# Redesigning a minibinder for a nuclear transport factor 2 family protein

The target, a nuclear transport factor 2 family protein from Sphingomonadales: MTAFQPSEVIAGFYDDLNAGAHESAFARFAPDLSYRVVAPPPYGGECDRAALAHKASQVFERLAKPLSLKVQRLVAQEDYVVAEVEGKALTLNGGNYDNSYLFIYRVVDGKIVEGREYLDSAMYVALIEGRL

The starting binder: SDDEDAMKVMALFYAFPPIAREYNKFLRAGDDVEAKREHKEELNDLFEEALDEIEDEKQREFFKEAIEALRELIEEEIERAKERNRRRR

In silico complex, binder last:
Amino acid sequence: MTAFQPSEVIAGFYDDLNAGAHESAFARFAPDLSYRVVAPPPYGGECDRAALAHKASQVFERLAKPLSLKVQRLVAQEDYVVAEVEGKALTLNGGNYDNSYLFIYRVVDGKIVEGREYLDSAMYVALIEGRL
Amino acid sequence: SDDEDAMKVMALFYAFPPIAREYNKFLRAGDDVEAKREHKEELNDLFEEALDEIEDEKQREFFKEAIEALRELIEEEIERAKERNRRRR
Repeated sequence: MTAFQPSEVIAGFYDDLNAGAHESAFARFAPDLSYRVVAPPPYGGECDRAALAHKASQVFERLAKPLSLKVQRLVAQEDYVVAEVEGKALTLNGGNYDNSYLFIYRVVDGKIVEGREYLDSAMYVALIEGRL
Repeated sequence: SDDEDAMKVMALFYAFPPIAREYNKFLRAGDDVEAKREHKEELNDLFEEALDEIEDEKQREFFKEAIEALRELIEEEIERAKERNRRRR
């Protein structure tokens, strides 16, 4: 085989991210990425550039250090990969953010072109509202 | 592209939580353009601190590009706040 398998692209993203190889990790995303956060408004929705930046900043501003994202399972069929990921971080308040993510990615020609983020919305909302 | 820029901004916030924090303060300033400019100046200081911490040249160049992508968002938000102020006059 001369092409990367979709699951290898996704596993590589998390491996590089966890190793601090940010340039290599994020190079896997296509320039025309379509992304959606699956949560009730105003917390979720389709993300244009500004919305994605805003949603990301609401999470990361609460954390003492980068969020740990540990892959528990990858399930792939054709172009699609489902990643079960455990997210863990210490908050600035000395608490814990723990979330069970399920990401659905579409990978074409070795690049991530679609992403959907499922999570425990109660944990997510508690975090961004400063309750953790 | 704009979509590629979004993931660079995501990487920046992931790696440097203080930048994400100041950007949110910038957003929460709403239509107060002078307050937004103060947060923009604080962000500029944080950008220099972040780049000074990066030893790897490829990583530093990547985050320079991410910072420029965030600067574009910052300027767009300032212009939106100015437009909202003009519409209220």

All structures and outcomes here are computed predictions, and none has been confirmed by experiment.

## The binder's helices and the target's F26 and E61

Q: In round 1, does D3N+Q59E improve the binder's predicted binding?

A: Yes, it does. Binder D3 only grazes target P31 and L33, whereas N3 rests on L33 and hydrogen-bonds to its backbone. In helix 4, E59 keeps the glutamine's bonds to the backbone of target H22 and E23 and adds one to the H22 side chain, a plausible partner for a carboxylate. Either substitution could be responsible, and both enter the incumbent, the best design so far.

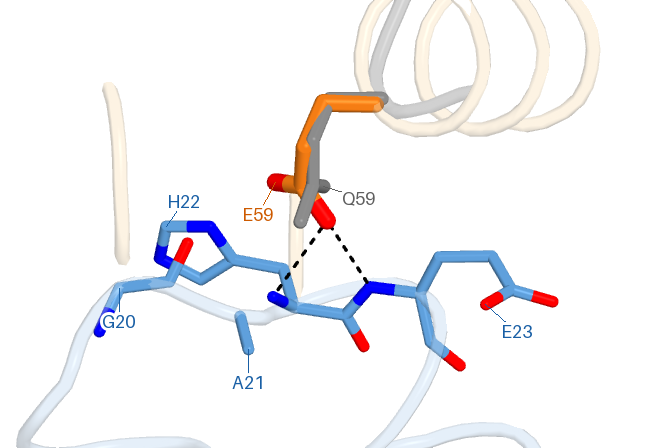
Q59E beside target A21, H22 and E23, with the old side chain gray, the new one orange and target residues blue. Each close-up shows one of several predicted models, with close polar atoms joined by dashes; a bond that most other predictions lack is treated as absent in the text.

Q: In round 2, would A11L+P17Q+L27P tighten or loosen the modelled grip?

A: Neither, likely. Binder positions 11 and 27 keep their partners, target F26 and H54. Q17 lies against target F60, L63, K65 and P66, closer than the proline comes, but binder M10 loses target L52 and A56. Gains and losses may cancel, and the incumbent stays.

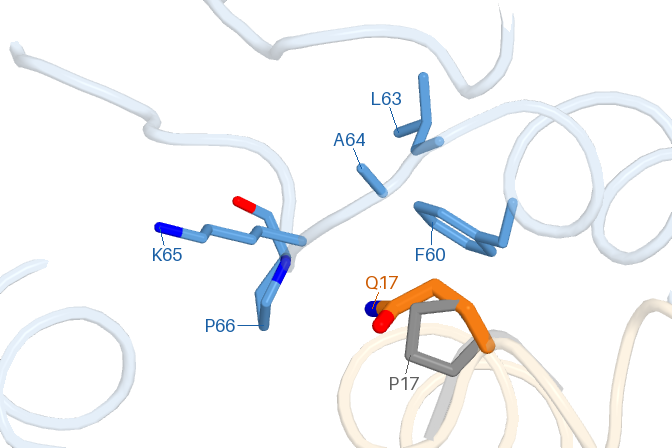
P17Q near target F60, L63, K65 and P66.

Q: In round 3, what is the predicted effect of A6R+F13W+R21F on binding?

A: Strongly negative. The variant cannot be placed reliably on the target, so there are no new contacts to read. In the incumbent, A6 sits against target R49 and L52, F13 against A53, A56, S57 and F60, and R21 against E61 and L92. An arginine facing R49 could repel it, and phenylalanine gives up a positive charge beside E61, but neither cause is isolated.

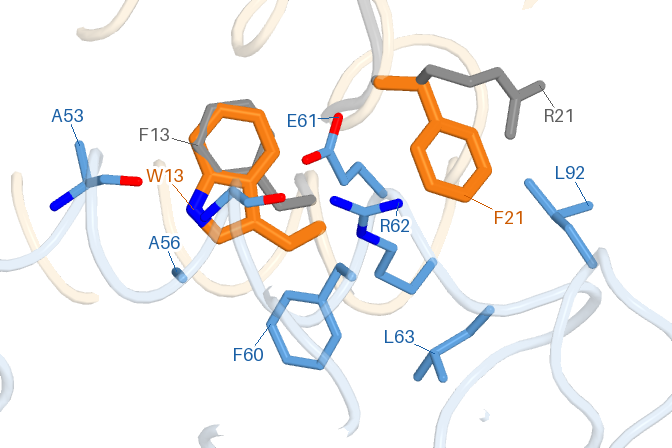
F13W and R21F, laid onto the incumbent's pose, near target A53, S57, F60, E61 and L92.

Q: Does round 4's N24Q+R28P+F62R make a better binder in the prediction?

A: No, a much worse one. Binder Q24 trades the asparagine's hydrogen bond with target E61 for bonds to H54 and S57. P28 loses the salt bridge to E61 and may strain helix 2. R62 leaves target H22 and F26 for E23 and S24, so the lost aromatic packing is a plausible cost too.

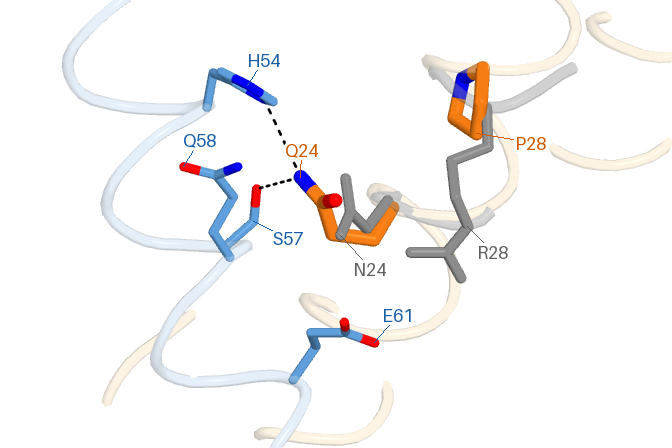
N24Q and R28P with target H54, S57, Q58 and E61.

Q: Would M7A+M10L+E76G, in round 5, be expected to tighten or loosen the grip?

A: Probably neither. Binder A7 keeps target F29 but loses F26 and L33, while L10 keeps F26 and F60 but loses L52 and A56. G76 gives up a salt bridge to target R49, and binder D5 and E72 pair with it instead. Those replacements may offset the thinner packing. The incumbent is unchanged.

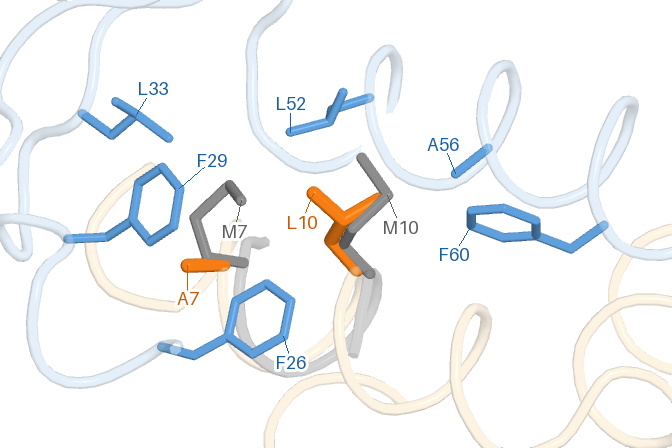
M7A and M10L among target F26, F29, L33, L52, A56 and F60.

Q: How does N3Q+A20Q affect computed binding in round 6?

A: Very negatively, and the binder shifts on the target. Q3 moves to target R49, giving up the asparagine's bond to the L33 backbone. In helix 2, A20 nestles against target S57, F60 and E61, whereas Q20 loses F60. A longer side chain may not fit there, though the two substitutions are not tested apart.

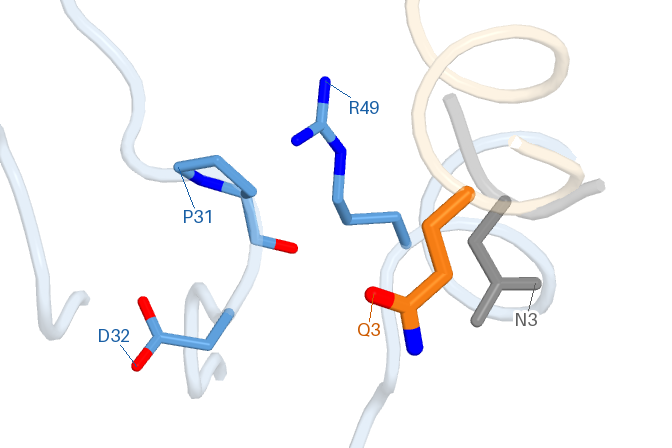
N3Q near target P31, D32 and R49, with the old binder laid onto the new pose.

Q: In round 7, is A15I+F62I+E72L predicted to make a better binder?

A: No, a far worse one. Binder I15 reaches target H22, which alanine only skims, and L72 loses a faint contact with R49. I62 keeps target E23 but loses H22 and F26. As in round 4, the ring at 62 is gone, which suggests that its flat surface matters here.

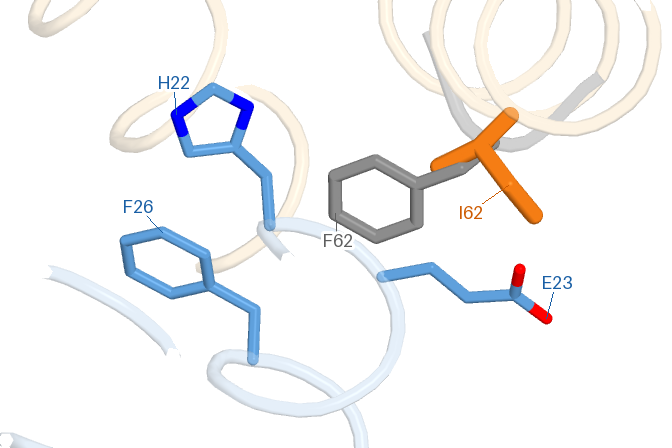
F62I beside target H22, E23 and F26.

## Helix 4 and the charged rim

Q: In round 8, would I74V+R80E tighten or loosen the predicted hold?

A: Most likely neither. Binder position 74 makes no lasting target contact with either side chain, and E80 loses only the arginine's marginal touch on target A50. Both seem too peripheral to matter, so the incumbent stands.

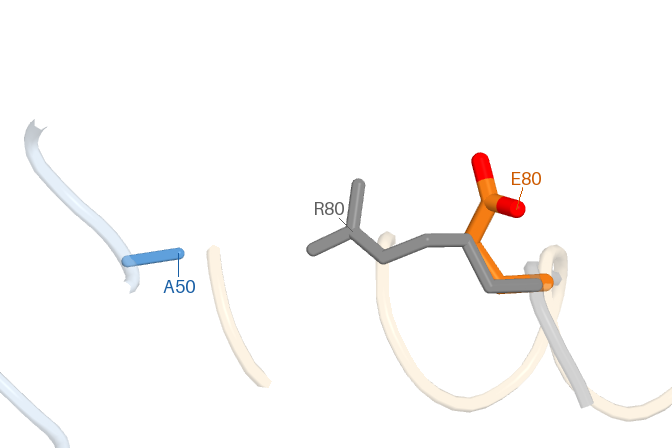
R80E near target A50.

Q: What is the modelled effect of round 9's R71K+R80E?

A: Neutral. Binder position 71 stays positive and stays clear of the target, and E80 again lets go of target A50. The charge at 80 appears unimportant, and neither substitution is kept.

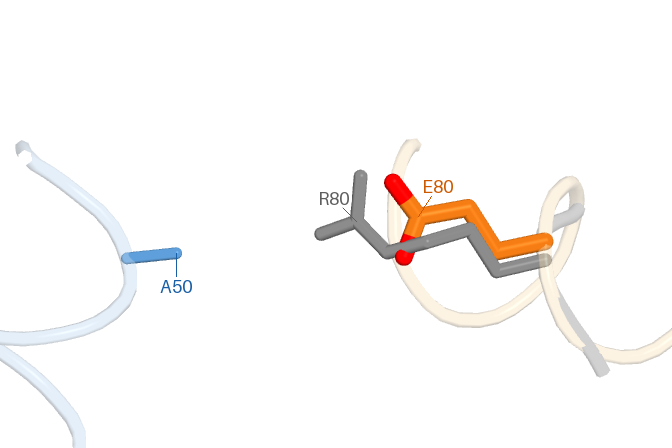
R80E and the neighbouring target residue A50.

Q: Does R28E+E72I improve predicted binding in round 10?

A: No, it is about the same. Binder E28 replaces the salt bridge to target E61 with a like charge close by, and I72 brushes target R49 just as the glutamate does. The bridge looks dispensable, perhaps because water screens charges at the rim, so its loss alone probably does not explain round 4. The incumbent remains.

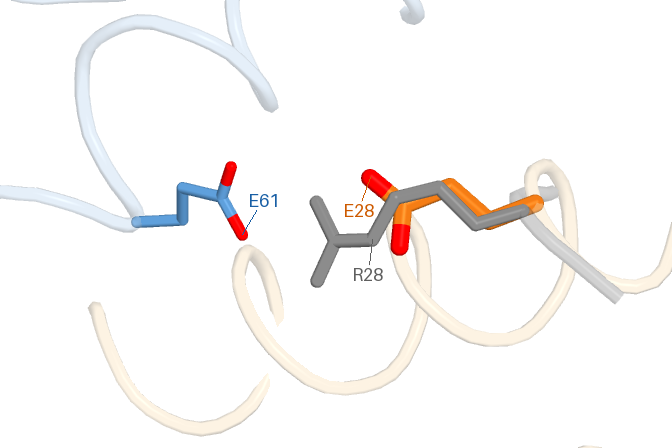
R28E next to target E61.

## Helix 1 and the surface around target H22 and F60

Q: In round 11, would D2E+A15F+L27Y tighten or loosen the computed grip?

A: Loosen it, by a lot. Binder E2 loses the aspartate's salt bridge to target R49, and Y27 keeps the leucine's contact with H54. F15 settles on target H22 while binder Y14 loses it. The new rings may crowd the interface, but these modest contact changes do not fully explain the drop.

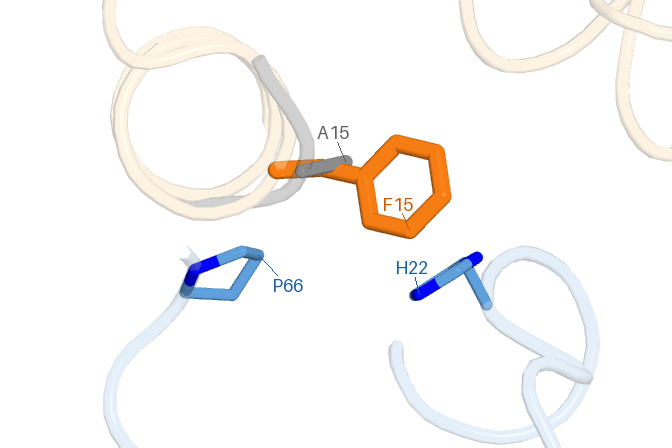
A15F near target H22 and P66.

Q: What does round 12's A6L+F13L+F63L do to expected binding?

A: Very little. Binder L6 keeps target R49 and L52. L13 holds A53 and F60 but loses A56 and S57, and L63 no longer reaches H22. Elsewhere, binder Y23 gains target A53 and binder E72 pairs with R49. The rings at 13 and 63 seem replaceable in this combination, though the incumbent stays.

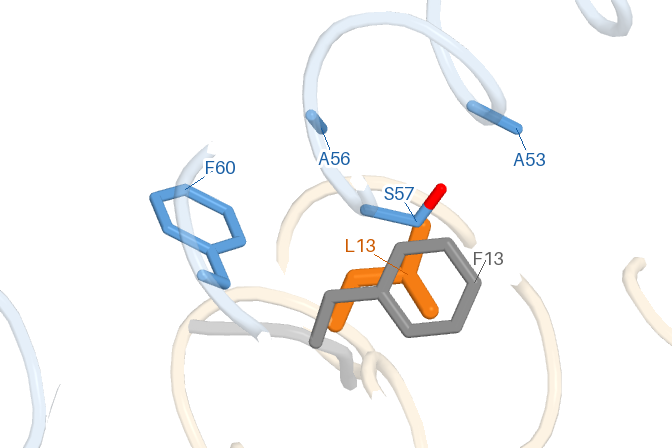
F13L against target A53, A56, S57 and F60.

Q: In round 13, does E59N+E72A give a better binder in the model?

A: No, it is hardly different. The shorter binder N59 loses the bond to the target's H22 side chain but hydrogen-bonds to the backbone of G20, H22 and E23. A72, like the glutamate, scarcely meets target R49. Position 59 apparently works without a charge, and the incumbent holds.

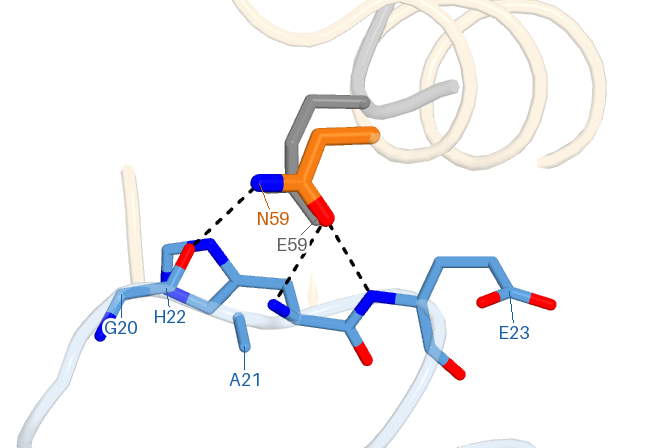
E59N beside target G20, A21, H22 and E23.

Q: Would round 14's M10Q+F13W tighten or loosen the predicted grip?

A: Neither, it seems. Binder Q10 swaps the methionine's hydrophobic contacts for target K55 and a hydrogen bond to the L52 backbone. W13 bonds to the target's A53 backbone and keeps S57 and F60. Binder Y14 moves from target H22, P66 and L67 to F26 and L69. Tryptophan can evidently fit, at least beside Q10, so it need not be the culprit in round 3. Neither substitution is adopted.

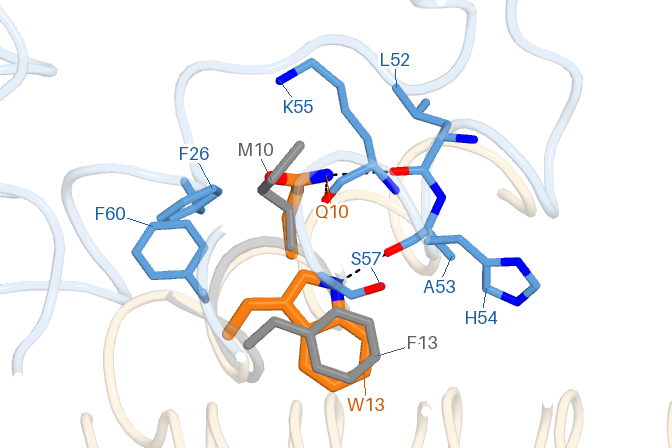
M10Q and F13W among target F26, L52, A53, K55, S57 and F60.

Q: In round 15, what is the computed effect of S1G+Y14K+F62K on binding?

A: Sharply negative. Binder G1 loses the serine's hydrogen bond to the backbone of target P31. Y14 lies against target L17, H22, F60, P66 and L67 and bonds to the L67 backbone, but K14 retains only F60. K62 keeps target H22 and E23 and loses F26. Charged side chains are probably poor replacements for rings on these largely nonpolar surfaces, although their shares of the loss cannot be separated.

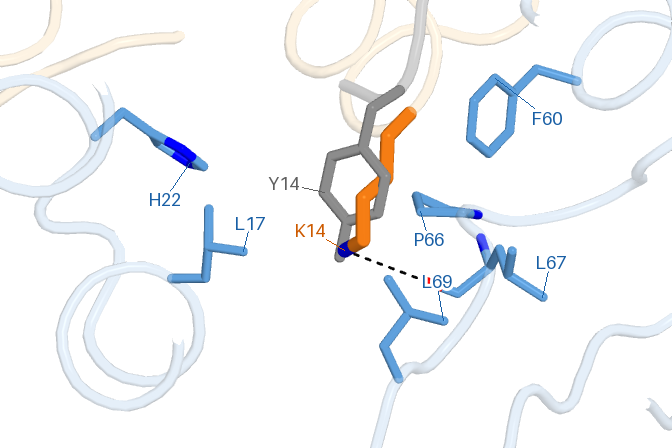
Y14K with target L17, H22, F60, P66 and L67.

Q: Does Y14H+A20L+E59Q, in round 16, make a better predicted binder?

A: No, a much worse one, with no dependable placement on the target. Binder H14 may be too short and polar to span target L17, F60 and L67 as tyrosine does. L20 adds bulk where alanine meets target S57, F60 and E61. Q59 restores a residue that docks well in the starting design, so the other two are likelier causes.

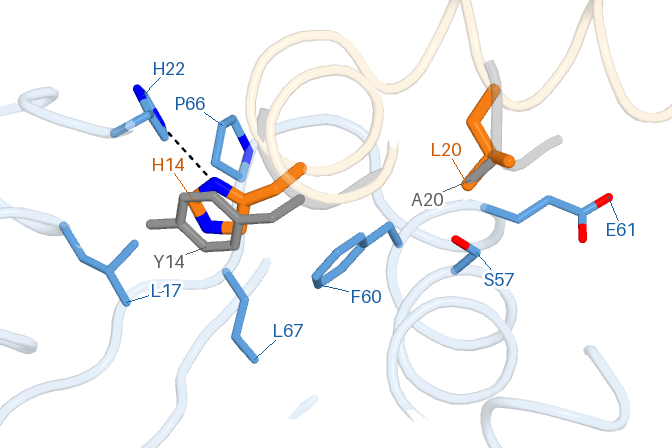
Y14H and A20L near target L17, H22, S57, F60, E61 and L67.

Q: In round 17, would F13L+A15L+L73I tighten or loosen the modelled grip?

A: Tighten it. Binder L13 keeps target A53 and F60 while releasing A56 and S57. L15 rests on target H22, which binder Y14 gives up, and I73 keeps the leucine's contacts with target R49 and A50. Binder D5 gains a salt bridge to R49, R21 a bond to the target's L63 backbone, and Y23 a contact with A53.

F13L also appears in the neutral round 12, and I15 and F15 reach H22 in much worse designs, so no single substitution earns the credit. All three enter the incumbent.

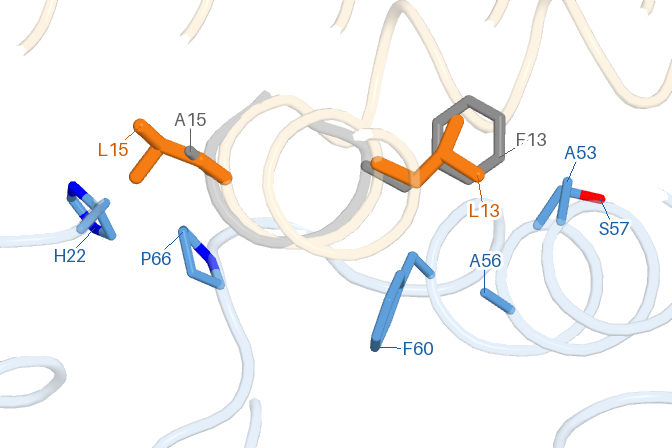
F13L and A15L with target H22, A53, A56, S57, F60 and P66.

## The whole interface

The best design carries D3N+F13L+A15L+Q59E+L73I. It is predicted to bind better than the starting binder, with a confidently modelled interface.

Its sequence: SDNEDAMKVMALLYLFPPIAREYNKFLRAGDDVEAKREHKEELNDLFEEALDEIEDEKEREFFKEAIEALREIIEEEIERAKERNRRRR

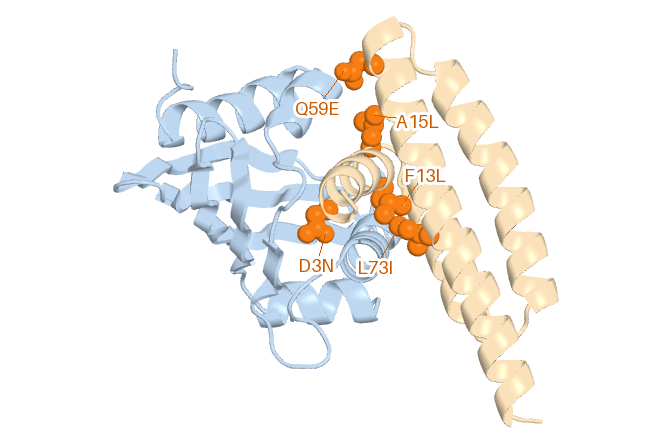
The whole final complex, with the target pale blue, the binder pale orange and side chains that differ from the start as orange spheres.

The predictions favor a tyrosine at binder position 14, reaching target L17, F60, P66 and L67, and a phenylalanine at 62, covering H22 and F26. They also favor a small alanine at 20, against target S57 and F60. Every variant that replaces one of these is predicted to bind far worse, though always with other substitutions alongside.

Around those positions, the favored design has leucine at 13 on target A53 and F60, leucine at 15 on H22, and isoleucine at 73 on R49 and A50. Asparagine at 3 bonds to the target's L33 backbone, and glutamate or asparagine at 59 bonds to the backbone around H22. Acidic binder residues pair with target R49, and R21 and N24 meet target E61. Binder positions 7, 10, 13, 28 and 63 tolerate the changes seen in the neutral rounds, while 71, 74 and 80 seem to contribute little.

The predictions argue against lysine or histidine at 14, loss of the ring at 62 and added bulk at 20, and more tentatively against an arginine at 6 facing target R49.